The target was a TLP183/Psb32/MOLO-1 phosphatase superfamily protein from Flavobacterium.

Target sequence: MKKLLFLLTISLFLPHYIFAQTKTDTKNIFASSYDYVNDFEKILTPNQIKDLTTFLKSSETKTKSKIVIVTVSSITPYTDLSDYSLDLDKYLLSKLKTDTSLLIIISKQLRQIQVQGTNKIQVKMNDQEMKDIVSAYFIPELKKGDYYKALKEGTLQLVKQLE

Starting minibinder sequence: EIDLEALIRAYFQPVAFWDDDGSEEIEVTFALSAEVVSSSSGRRAYLRFRAPPEDREEARARALERARALLAQ

The predicted pose of the binder on its target:
């Protein structure tokens, strides 16, 4: 079911890759503040959150690229994690004045991960390299249900690519 | 007067789905977003485009064309 919904969503947009969408403002569903790690789904322990936060702060200093992690159980009213991720990036930038280079969203409930890289990282990391890192370092641990290891090892590799 | 390319924010978006049976699917999409405000009406619009990564230059051209049209209203 989830794979079919995911494939149908991708298929609807792929043939219309040039399609422009105009959107008026909608009701805000995003939190009033965000940190480096935002474990709304509560799939990480406090110590894991602290460790990841320290790592992402250090990584920002070294690479000048801010990485933000979000876990969520639901993306309602969105039906597509990629659209959710686009609007969250806009919200972070325009409302919270946070310019995010990489936004990583995991949902245990939906069994999906979005890694989203913005303009800042595209000269250092192309689409195939991002795909390869997700496949090699995030997905294997996500399949085992080890969300912390997925995030730690996956972000380590992303940071190595940005250095 | 406005640099329209500076208003457009671009993304690579790998998204992956996994299941308990060990299966996984992953795709990468190129995406653009922009906020455009019409100088004549004050109306605000958000443009969003998604395309295969190999078509990203055509997607940029379309986004710029649409942004110019909205600004001219």
């Amino acid at each position: 079911m989830k794979k079919l919904l995911f494939l149908l969503t991708i298929s609807l947009f792929l043939p219309h890759y040039i399609f422009a969408q105009t959107k008026t403002d909608t009701k805000n569903i995003f939190a009033s503040s965000y940190d480096y790690v935002n474990d709304f789904e509560k799939i990480l322990t406090p110590n894991q959150i602290k460790d990841l936060t320290t790592f992402l702060k250090s990584s920002e200093t070294k690479t000048k690229s801010k990485i933000v992690i979000v876990t969520v159980s639901s993306i309602t009213p969105y039906t597509d994690l990629s659209d959710y991720s686009l609007d969250l990036d806009k919200y972070l930038l325009s409302k919270l004045k946070t310019d995010t280079s990489l936004l990583i969203i995991i949902s245990k409930q939906l069994r999906q991960i979005q890694v989203q890289g913005t303009n800042k990282i595209q000269v250092k990391m192309n689409d195939q390299e991002m795909k390869d890192i997700v496949s090699a370092y995030f997905i294997p641990e996500l399949k085992k249900g080890d969300y912390y290891k997925a995030l730690k090892e996956g972000t380590l590799q992303l940071v190595k690519q940005l250095e | 007067e406005i640099d329209l390319e500076a208003l457009i924010r671009a993304y690579f978006q790998p998204v992956a789905f996994w299941d308990d049976d060990g299966s996984e699917e992953i795709e990468v999409t190129f995406a653009l977003s922009a906020e455009v405000v019409s100088s004549s009406s004050g109306r605000r619009a958000y443009l969003r485009f998604r395309a295969p990564p190999e078509d990203r230059e055509e997607a940029r051209a379309r986004a710029l064309e649409r942004a110019r049209a909205l600004l001219a209203q």

All the structures and outcomes that follow were computed, not measured.

## Variant 1: Q13→N and A51→F

In silico, the affinity of the Q13→N, A51→F variant declined sharply relative to the starting design, our first incumbent. Binder Q13, on the first strand, had hydrogen-bonded to target Q116 and the backbone of S82 while resting against L86. Asparagine, one carbon shorter, traded all that for a bond to target Q114, which suggested that reach mattered. But phenylalanine at binder position 51 also lost alanine's contact with target Y17, so we could not assign the blame.

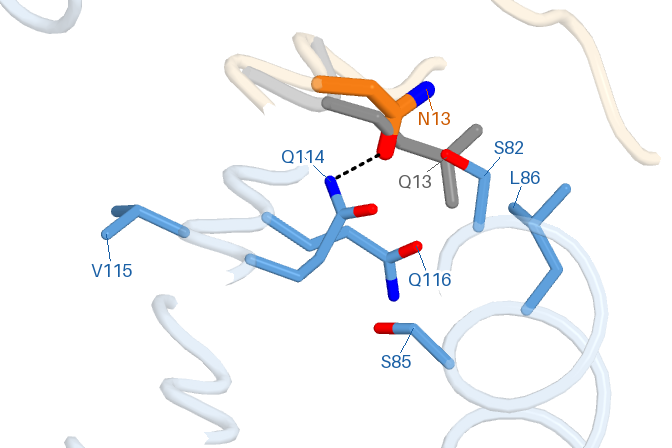
Q13→N beside target S82, L86, Q114 and Q116, with the old side chain gray, the new one orange and target residues blue. Throughout, dashed lines are the polar contacts of just the one model drawn; the discussion ignores those that don't recur across predictions.

## Variant 2: A10→Q and W18→Q

For A10→Q with W18→Q, the prediction on this target was a severe impairment. The variant could not be placed reliably, so we could only consider what had been there before. Binder A10 had paired its backbone with target N119, while W18, toward the strand's other end, had nestled among target R111, Q112, I113, L142 and K143. Losing that broad aromatic surface was a plausible cause.

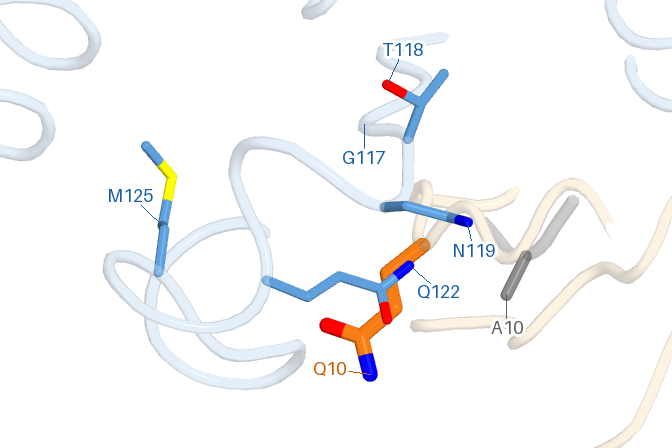
A10→Q near target N119 and Q122, with the variant laid onto the earlier design's pose.

## Variant 3: A10→E and F17→R

Next we looked at A10→E with F17→R, and the predicted call was enhanced binding. Binder E10 kept the backbone pairing with target N119 and added packing against it. Binder R17 leaned on target Q112 as phenylalanine had, while the salt bridge from binder D19 to target R111 disappeared. The extra packing may have helped, though the contacts hardly settled which substitution mattered. Both went forward in the new incumbent.

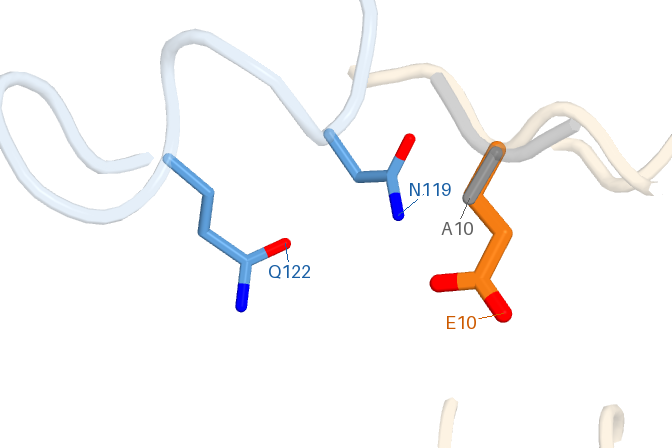
A10→E beside target N119 and Q122.

## Variant 4: F12→N and E24→P

The predicted effect of F12→N with E24→P was weaker binding than the incumbent's. Binder F12 had spread its ring across target Q122, N126, D127 and M130. Asparagine formed hydrogen bonds to Q122 and D127 but left the methionine behind. On the binder's second strand, proline still touched target I139 but could not replace E24's salt bridge to target K143. Apparently the new polar bonds did not repay these losses.

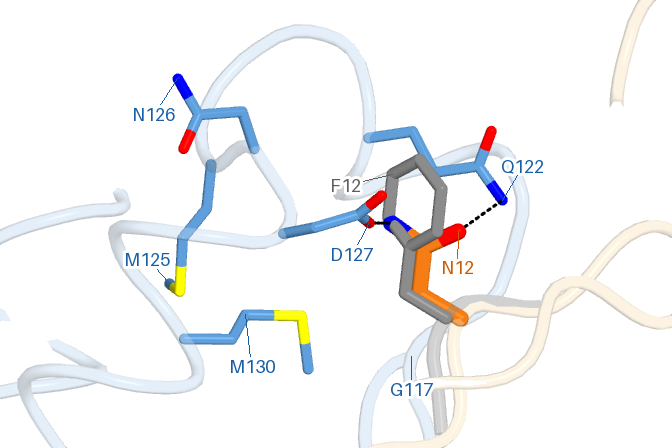
F12→N among target Q122, N126, D127 and M130.

## Variant 5: F12→H and G22→S

The F12→H, G22→S variant was expected to bind far more weakly than the incumbent. Histidine behaved like asparagine, bonding to target Q122 and D127 while giving up M130, so a ring alone seemed insufficient. Meanwhile, the backbone bond from binder G22 to target K143 vanished, as did the salt bridge from binder D20 to target R111. Glycine allows unusual backbone angles, and serine may have distorted the entry into the second strand.

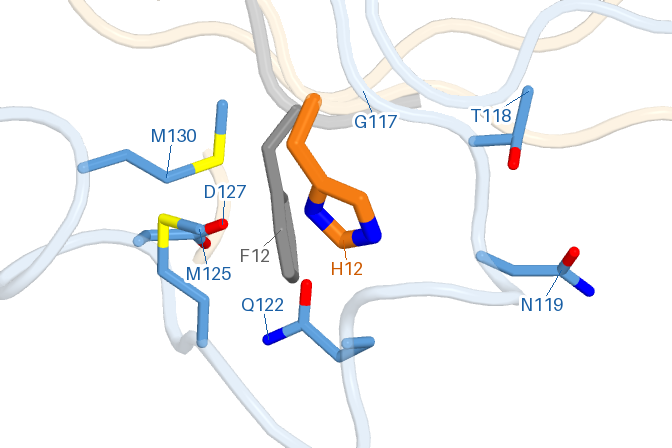
F12→H among target G117, Q122, D127 and M130.

## Variant 6: L7→F and R17→H

With L7→F and R17→H, computed affinity fell below the incumbent's. Binder F7 reached from a loop to target L93, where leucine had made no lasting contact. Binder H17 stayed against target Q112 and added packing on R111 and a hydrogen bond to its backbone. However, the binder shifted, and its F12 and V15 lost touch with target N126 and Q114, respectively. The local gains may have cost it overall fit.

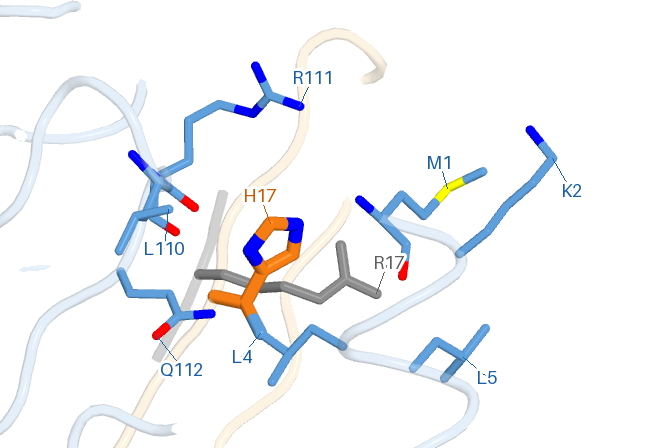
R17→H beside target L110, R111 and Q112.

## Variant 7: V15→S and E24→I

V15→S with E24→I was modelled as a probable impairment. Serine at binder position 15 still met target Q114, as valine had. Isoleucine at position 24 lay against target I139 and K143, but had no charge to offer the lysine. As with proline, the missing salt bridge was a suspect, although replacing valine, a good strand former, could also have contributed.

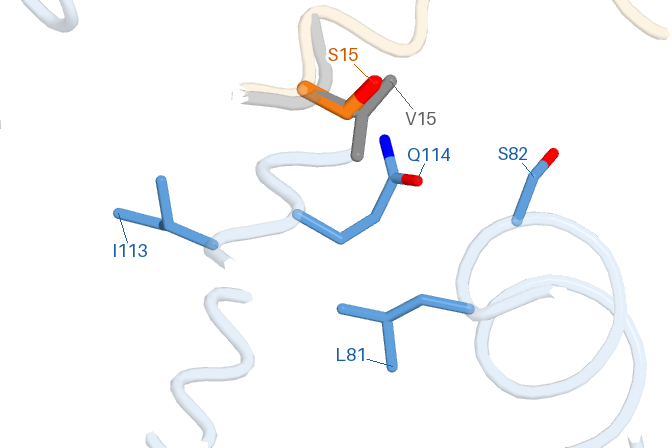
V15→S near target S82, I113 and Q114.

## Variant 8: R9→W and L47→Y

We turned to R9→W with L47→Y, where the predicted call was greatly reduced binding. Binder R9 had formed salt bridges with target D89 and D99, bonded to the backbone of T100, and lain along L93 and T118. Tryptophan merely rested on target K90, and the binder moved. Since binder L47 had only grazed the target and tyrosine found no stable contact, removing the positive charge from an acidic patch seemed the likelier explanation.

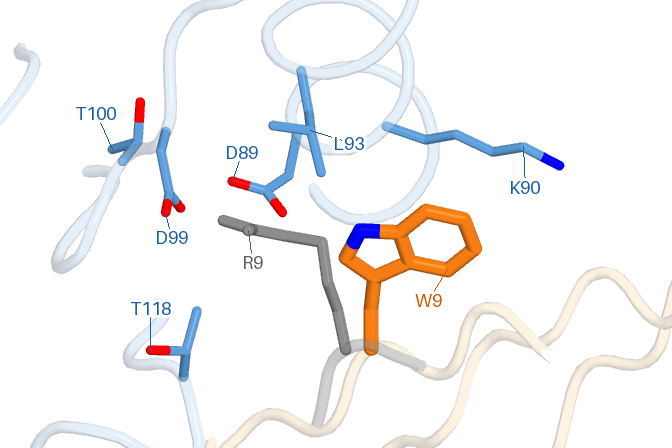
R9→W among target D89, K90, L93 and D99.

## Variant 9: Q13→T and G22→Y

The expected effect of Q13→T with G22→Y was much weaker binding. Threonine touched target Q114 and Q116 but made none of glutamine's hydrogen bonds, again suggesting insufficient reach. Tyrosine at binder position 22 repeated what we saw with serine: the backbone bond to target K143 went, along with the bridge from binder D20 to target R111. Either substitution could have been costly.

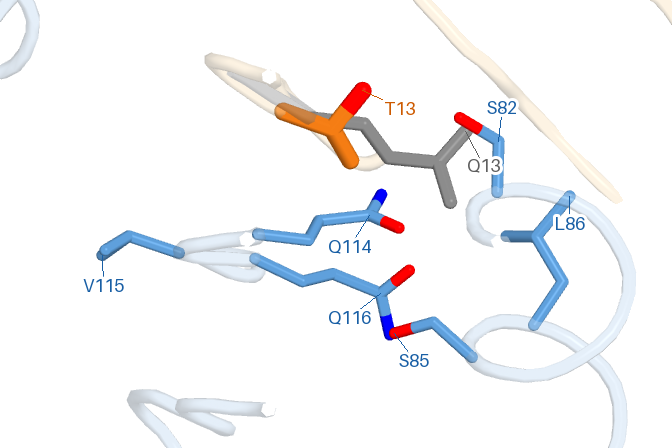
Q13→T beside target S82, Q114 and Q116.

## Variant 10: P14→H and E25→Y

One would have expected the P14→H, E25→Y variant to bind about as tightly as the incumbent, which stayed in place. Binder P14 had sat against the hydrophobic target residues V115, M130 and V134. Histidine preserved the backbone pairing with V115 and the contact with M130, while exchanging other packing for target D127 and K131. That looked like an even trade. Binder position 25 did not steadily engage the target in either form.

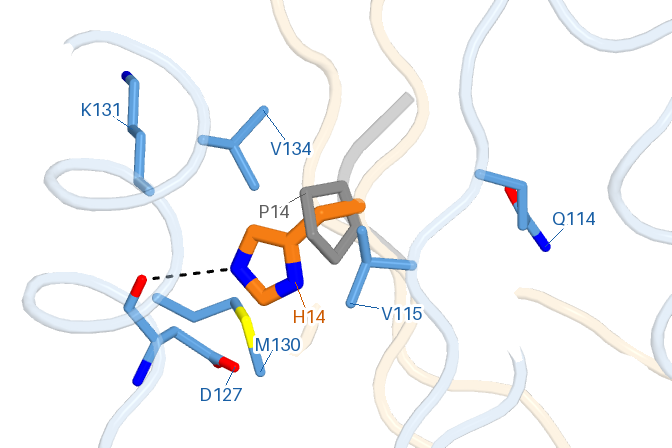
P14→H among target V115, D127, M130, K131 and V134.

## Variant 11: Y11→P and F12→T

In silico, Y11→P with F12→T lowered affinity steeply relative to the incumbent. Binder Y11 had covered target L86, D89, Q116 and T118 and hydrogen-bonded to D89; proline retained only L86 and Q116. The binder shifted, and backbone pairing broke between its residue 12 and target G117, and between its E10 and target N119. Proline, lacking an amide hydrogen, probably disrupted the strand, while threonine offered less packing surface than phenylalanine.

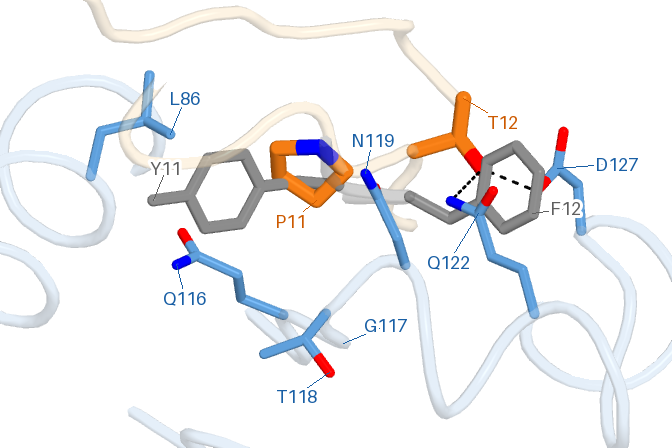
Y11→P and F12→T along target L86, Q116, G117, Q122 and D127.

## Variant 12: Y11→E and L70→V

For Y11→E with L70→V, the computed verdict was a major impairment. Glutamate still contacted target L86, Q116 and T118, but it put a negative charge beside target D89, where tyrosine had supplied a hydrogen bond. Repulsion was the natural inference. Binder position 70, in the helix, had no persistent target contact before or after, though an effect on the binder's own fold remained possible.

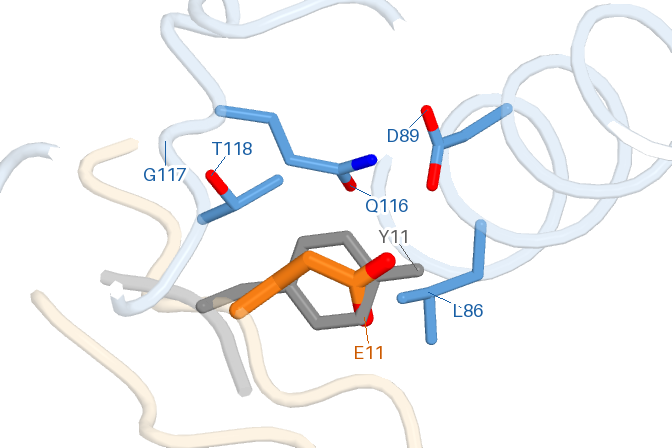
Y11→E beside target L86, D89, Q116 and T118.

## Variant 13: P14→I and S39→P

Then we looked at P14→I with S39→P, and the prediction was enhanced binding. Isoleucine maintained the backbone pairing with target V115 and fitted against M130, K131 and V134 on a target helix. Next door, binder Q13 left target L86 and gained contacts with S82 and Q114. A branched, hydrophobic strand former plausibly suited this spot, although binder P39, without engaging the target, might have helped by stiffening its loop. Both substitutions joined E10 and R17 in the new incumbent.

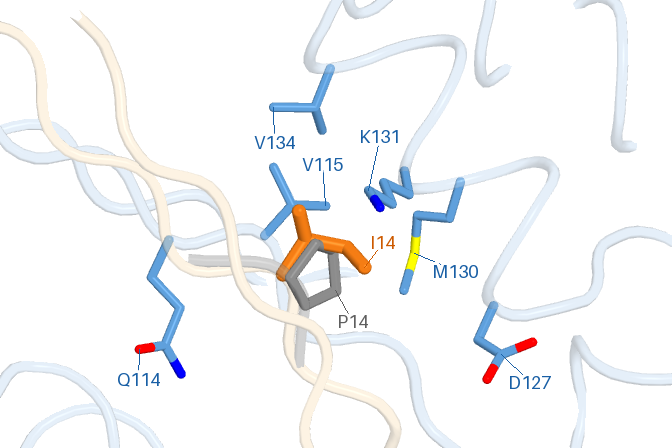
P14→I among target V115, M130, K131 and V134.

## Variant 14: I14→W and A31→L

The modelled effect of I14→W with A31→L was that binding got weaker. Tryptophan held on to target V115 and M130, but reached toward D127 and abandoned K131 and V134. Elsewhere on the strand, binder R9, Y11 and A16 each lost contact with a target partner, as if the bulky ring had unsettled them. Leucine at binder position 31 met target L86 just as alanine had, though its added size could also have mattered.

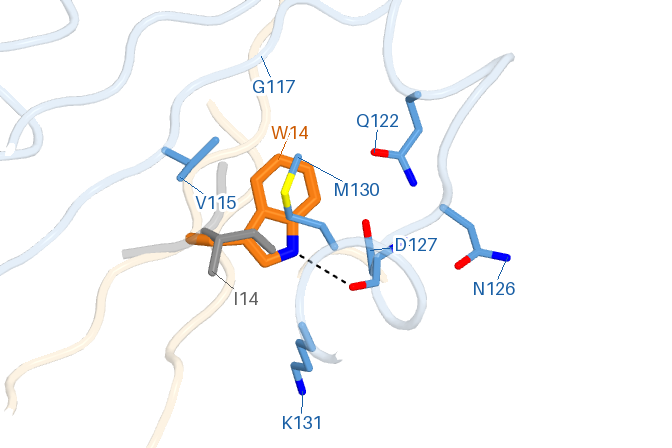
I14→W among target V115, D127, M130 and K131.

## Variant 15: Y11→G and E24→K

Compared with the incumbent, the Y11→G, E24→K variant was expected to bind more weakly. Glycine surrendered tyrosine's packing and its hydrogen bond to target D89, and only brushed the target around G117 and T118. Lysine at binder position 24 lost both target I139 and the bridge to K143, whose charge it now shared. Both losses probably counted.

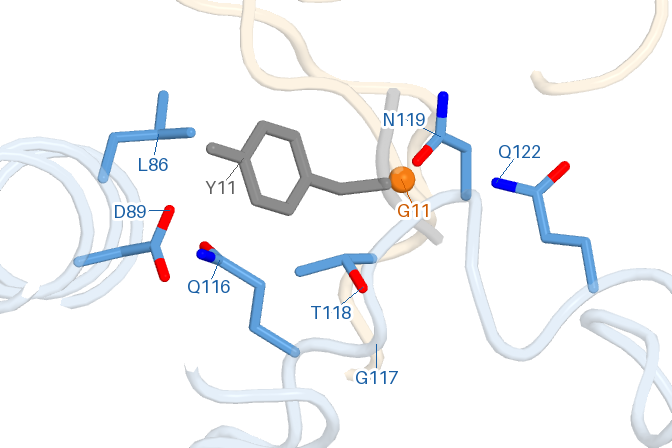
Y11→G near target L86, D89, G117 and T118.

## Variant 16: Y46→M and R48→Y

The computed affinity of the Y46→M, R48→Y variant was on par with the incumbent's, and neither substitution was kept. Both sat on the binder's third strand. Methionine took over tyrosine's contact with target K90, while binder Y48 stayed against target L86 and replaced the salt bridge to D87 with a hydrogen bond. This region seemed to accept different chemistry when the same partners remained engaged.

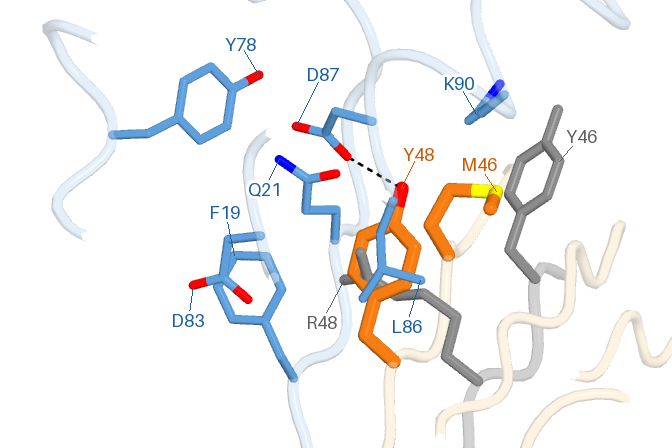
Y46→M and R48→Y beside target L86, D87 and K90.

## Variant 17: F12→Y and Y46→L

F12→Y with Y46→L was predicted to be a wash, so the incumbent stood. Tyrosine at binder position 12 reproduced phenylalanine's backbone pairing with target G117 and its packing against Q122 and D127, suggesting there was room for the hydroxyl but little use for it. Leucine at binder position 46, like methionine before it, preserved the contact with target K90.

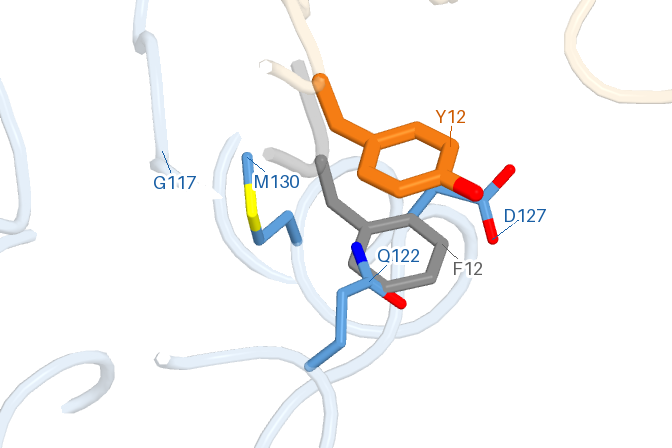
F12→Y among target G117, Q122, D127 and M130.

## Variant 18: F12→L and Q13→E

When we looked at F12→L with Q13→E, the predicted call was essentially unchanged binding, and the incumbent remained. Leucine lay against target Q122, D127 and M130, so binder position 12 apparently needed hydrophobic bulk more than aromaticity. Glutamate, about as long as glutamine, hydrogen-bonded to target S82, Q114 and Q116. That fitted our idea about reach, although opposing effects could have cancelled.

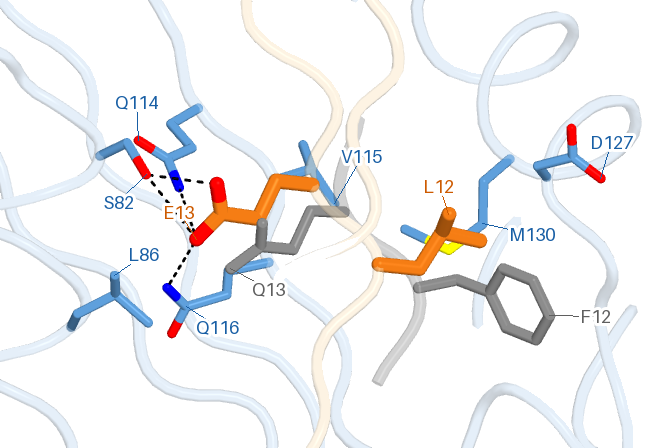
F12→L and Q13→E with target S82, Q114, Q116, D127 and M130.

## Variant 19: W18→T and R50→P

The predicted effect of W18→T with R50→P was far weaker binding. Threonine kept the backbone pairing with target R111, but of tryptophan's broad packing only the contact with target K143 survived. Proline on the binder's third strand erased R50's salt bridges to target D80 and D83 and its hydrogen bond to S82, touching target Y17 instead. Either loss might have explained the drop.

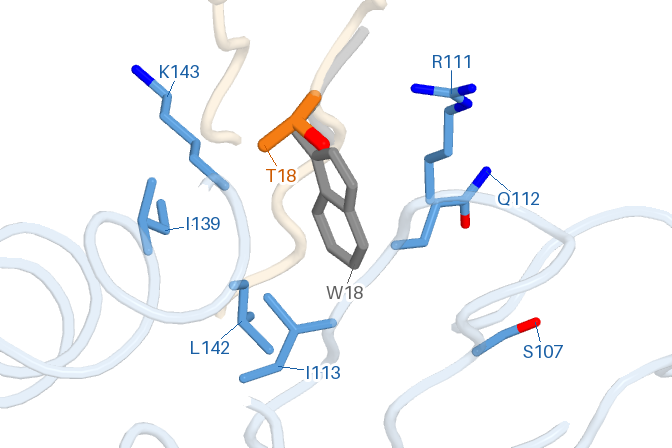
W18→T among target R111, I113, L142 and K143.

## The final design and its lessons

The best design was variant 13, carrying A10→E, P14→I, F17→R and S39→P, and its predicted binding was far better than the starting design's.

Final sequence: EIDLEALIREYFQIVARWDDDGSEEIEVTFALSAEVVSPSSGRRAYLRFRAPPEDREEARARALERARALLAQ

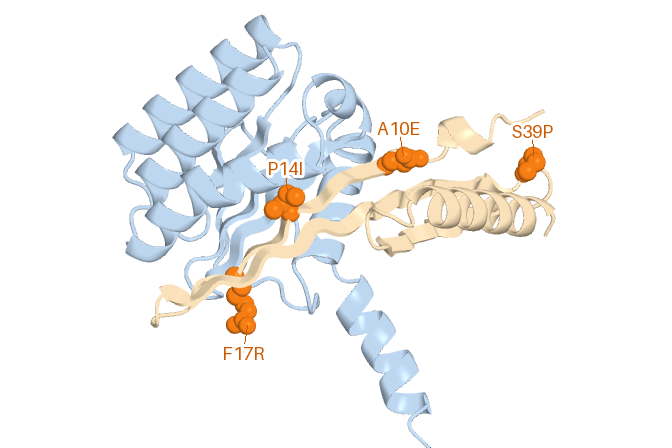
The final complex, with the target pale blue, the binder pale orange and side chains that differ from the start as orange spheres.

So what did this target want? Because substitutions came in pairs, our answers for single positions were inferences. The predictions favored a binder strand whose backbone at positions 10, 12, 14, 16 and 18 paired with target N119, G117, V115, I113 and R111. Along it, they favored arginine at 9 for target D89 and D99, tyrosine at 11, and phenylalanine, tyrosine or leucine at 12. They also favored a polar side chain as long as glutamine at 13, isoleucine at 14 against the target helix, and tryptophan at 18. Glutamate at 10 and arginine at 17 were favored as a pair.

Beyond that strand, the predictions supported keeping binder G22 and E24 facing target K143, and binder R50 facing target D80 and D83, while binder positions 46 and 48 allowed some freedom. They argued against an acid, proline or glycine at 11, small or strongly polar residues at 12, shorter side chains at 13, tryptophan's bulk at 14, a smaller residue at 18, and giving up the charges at 9, 24 and 50.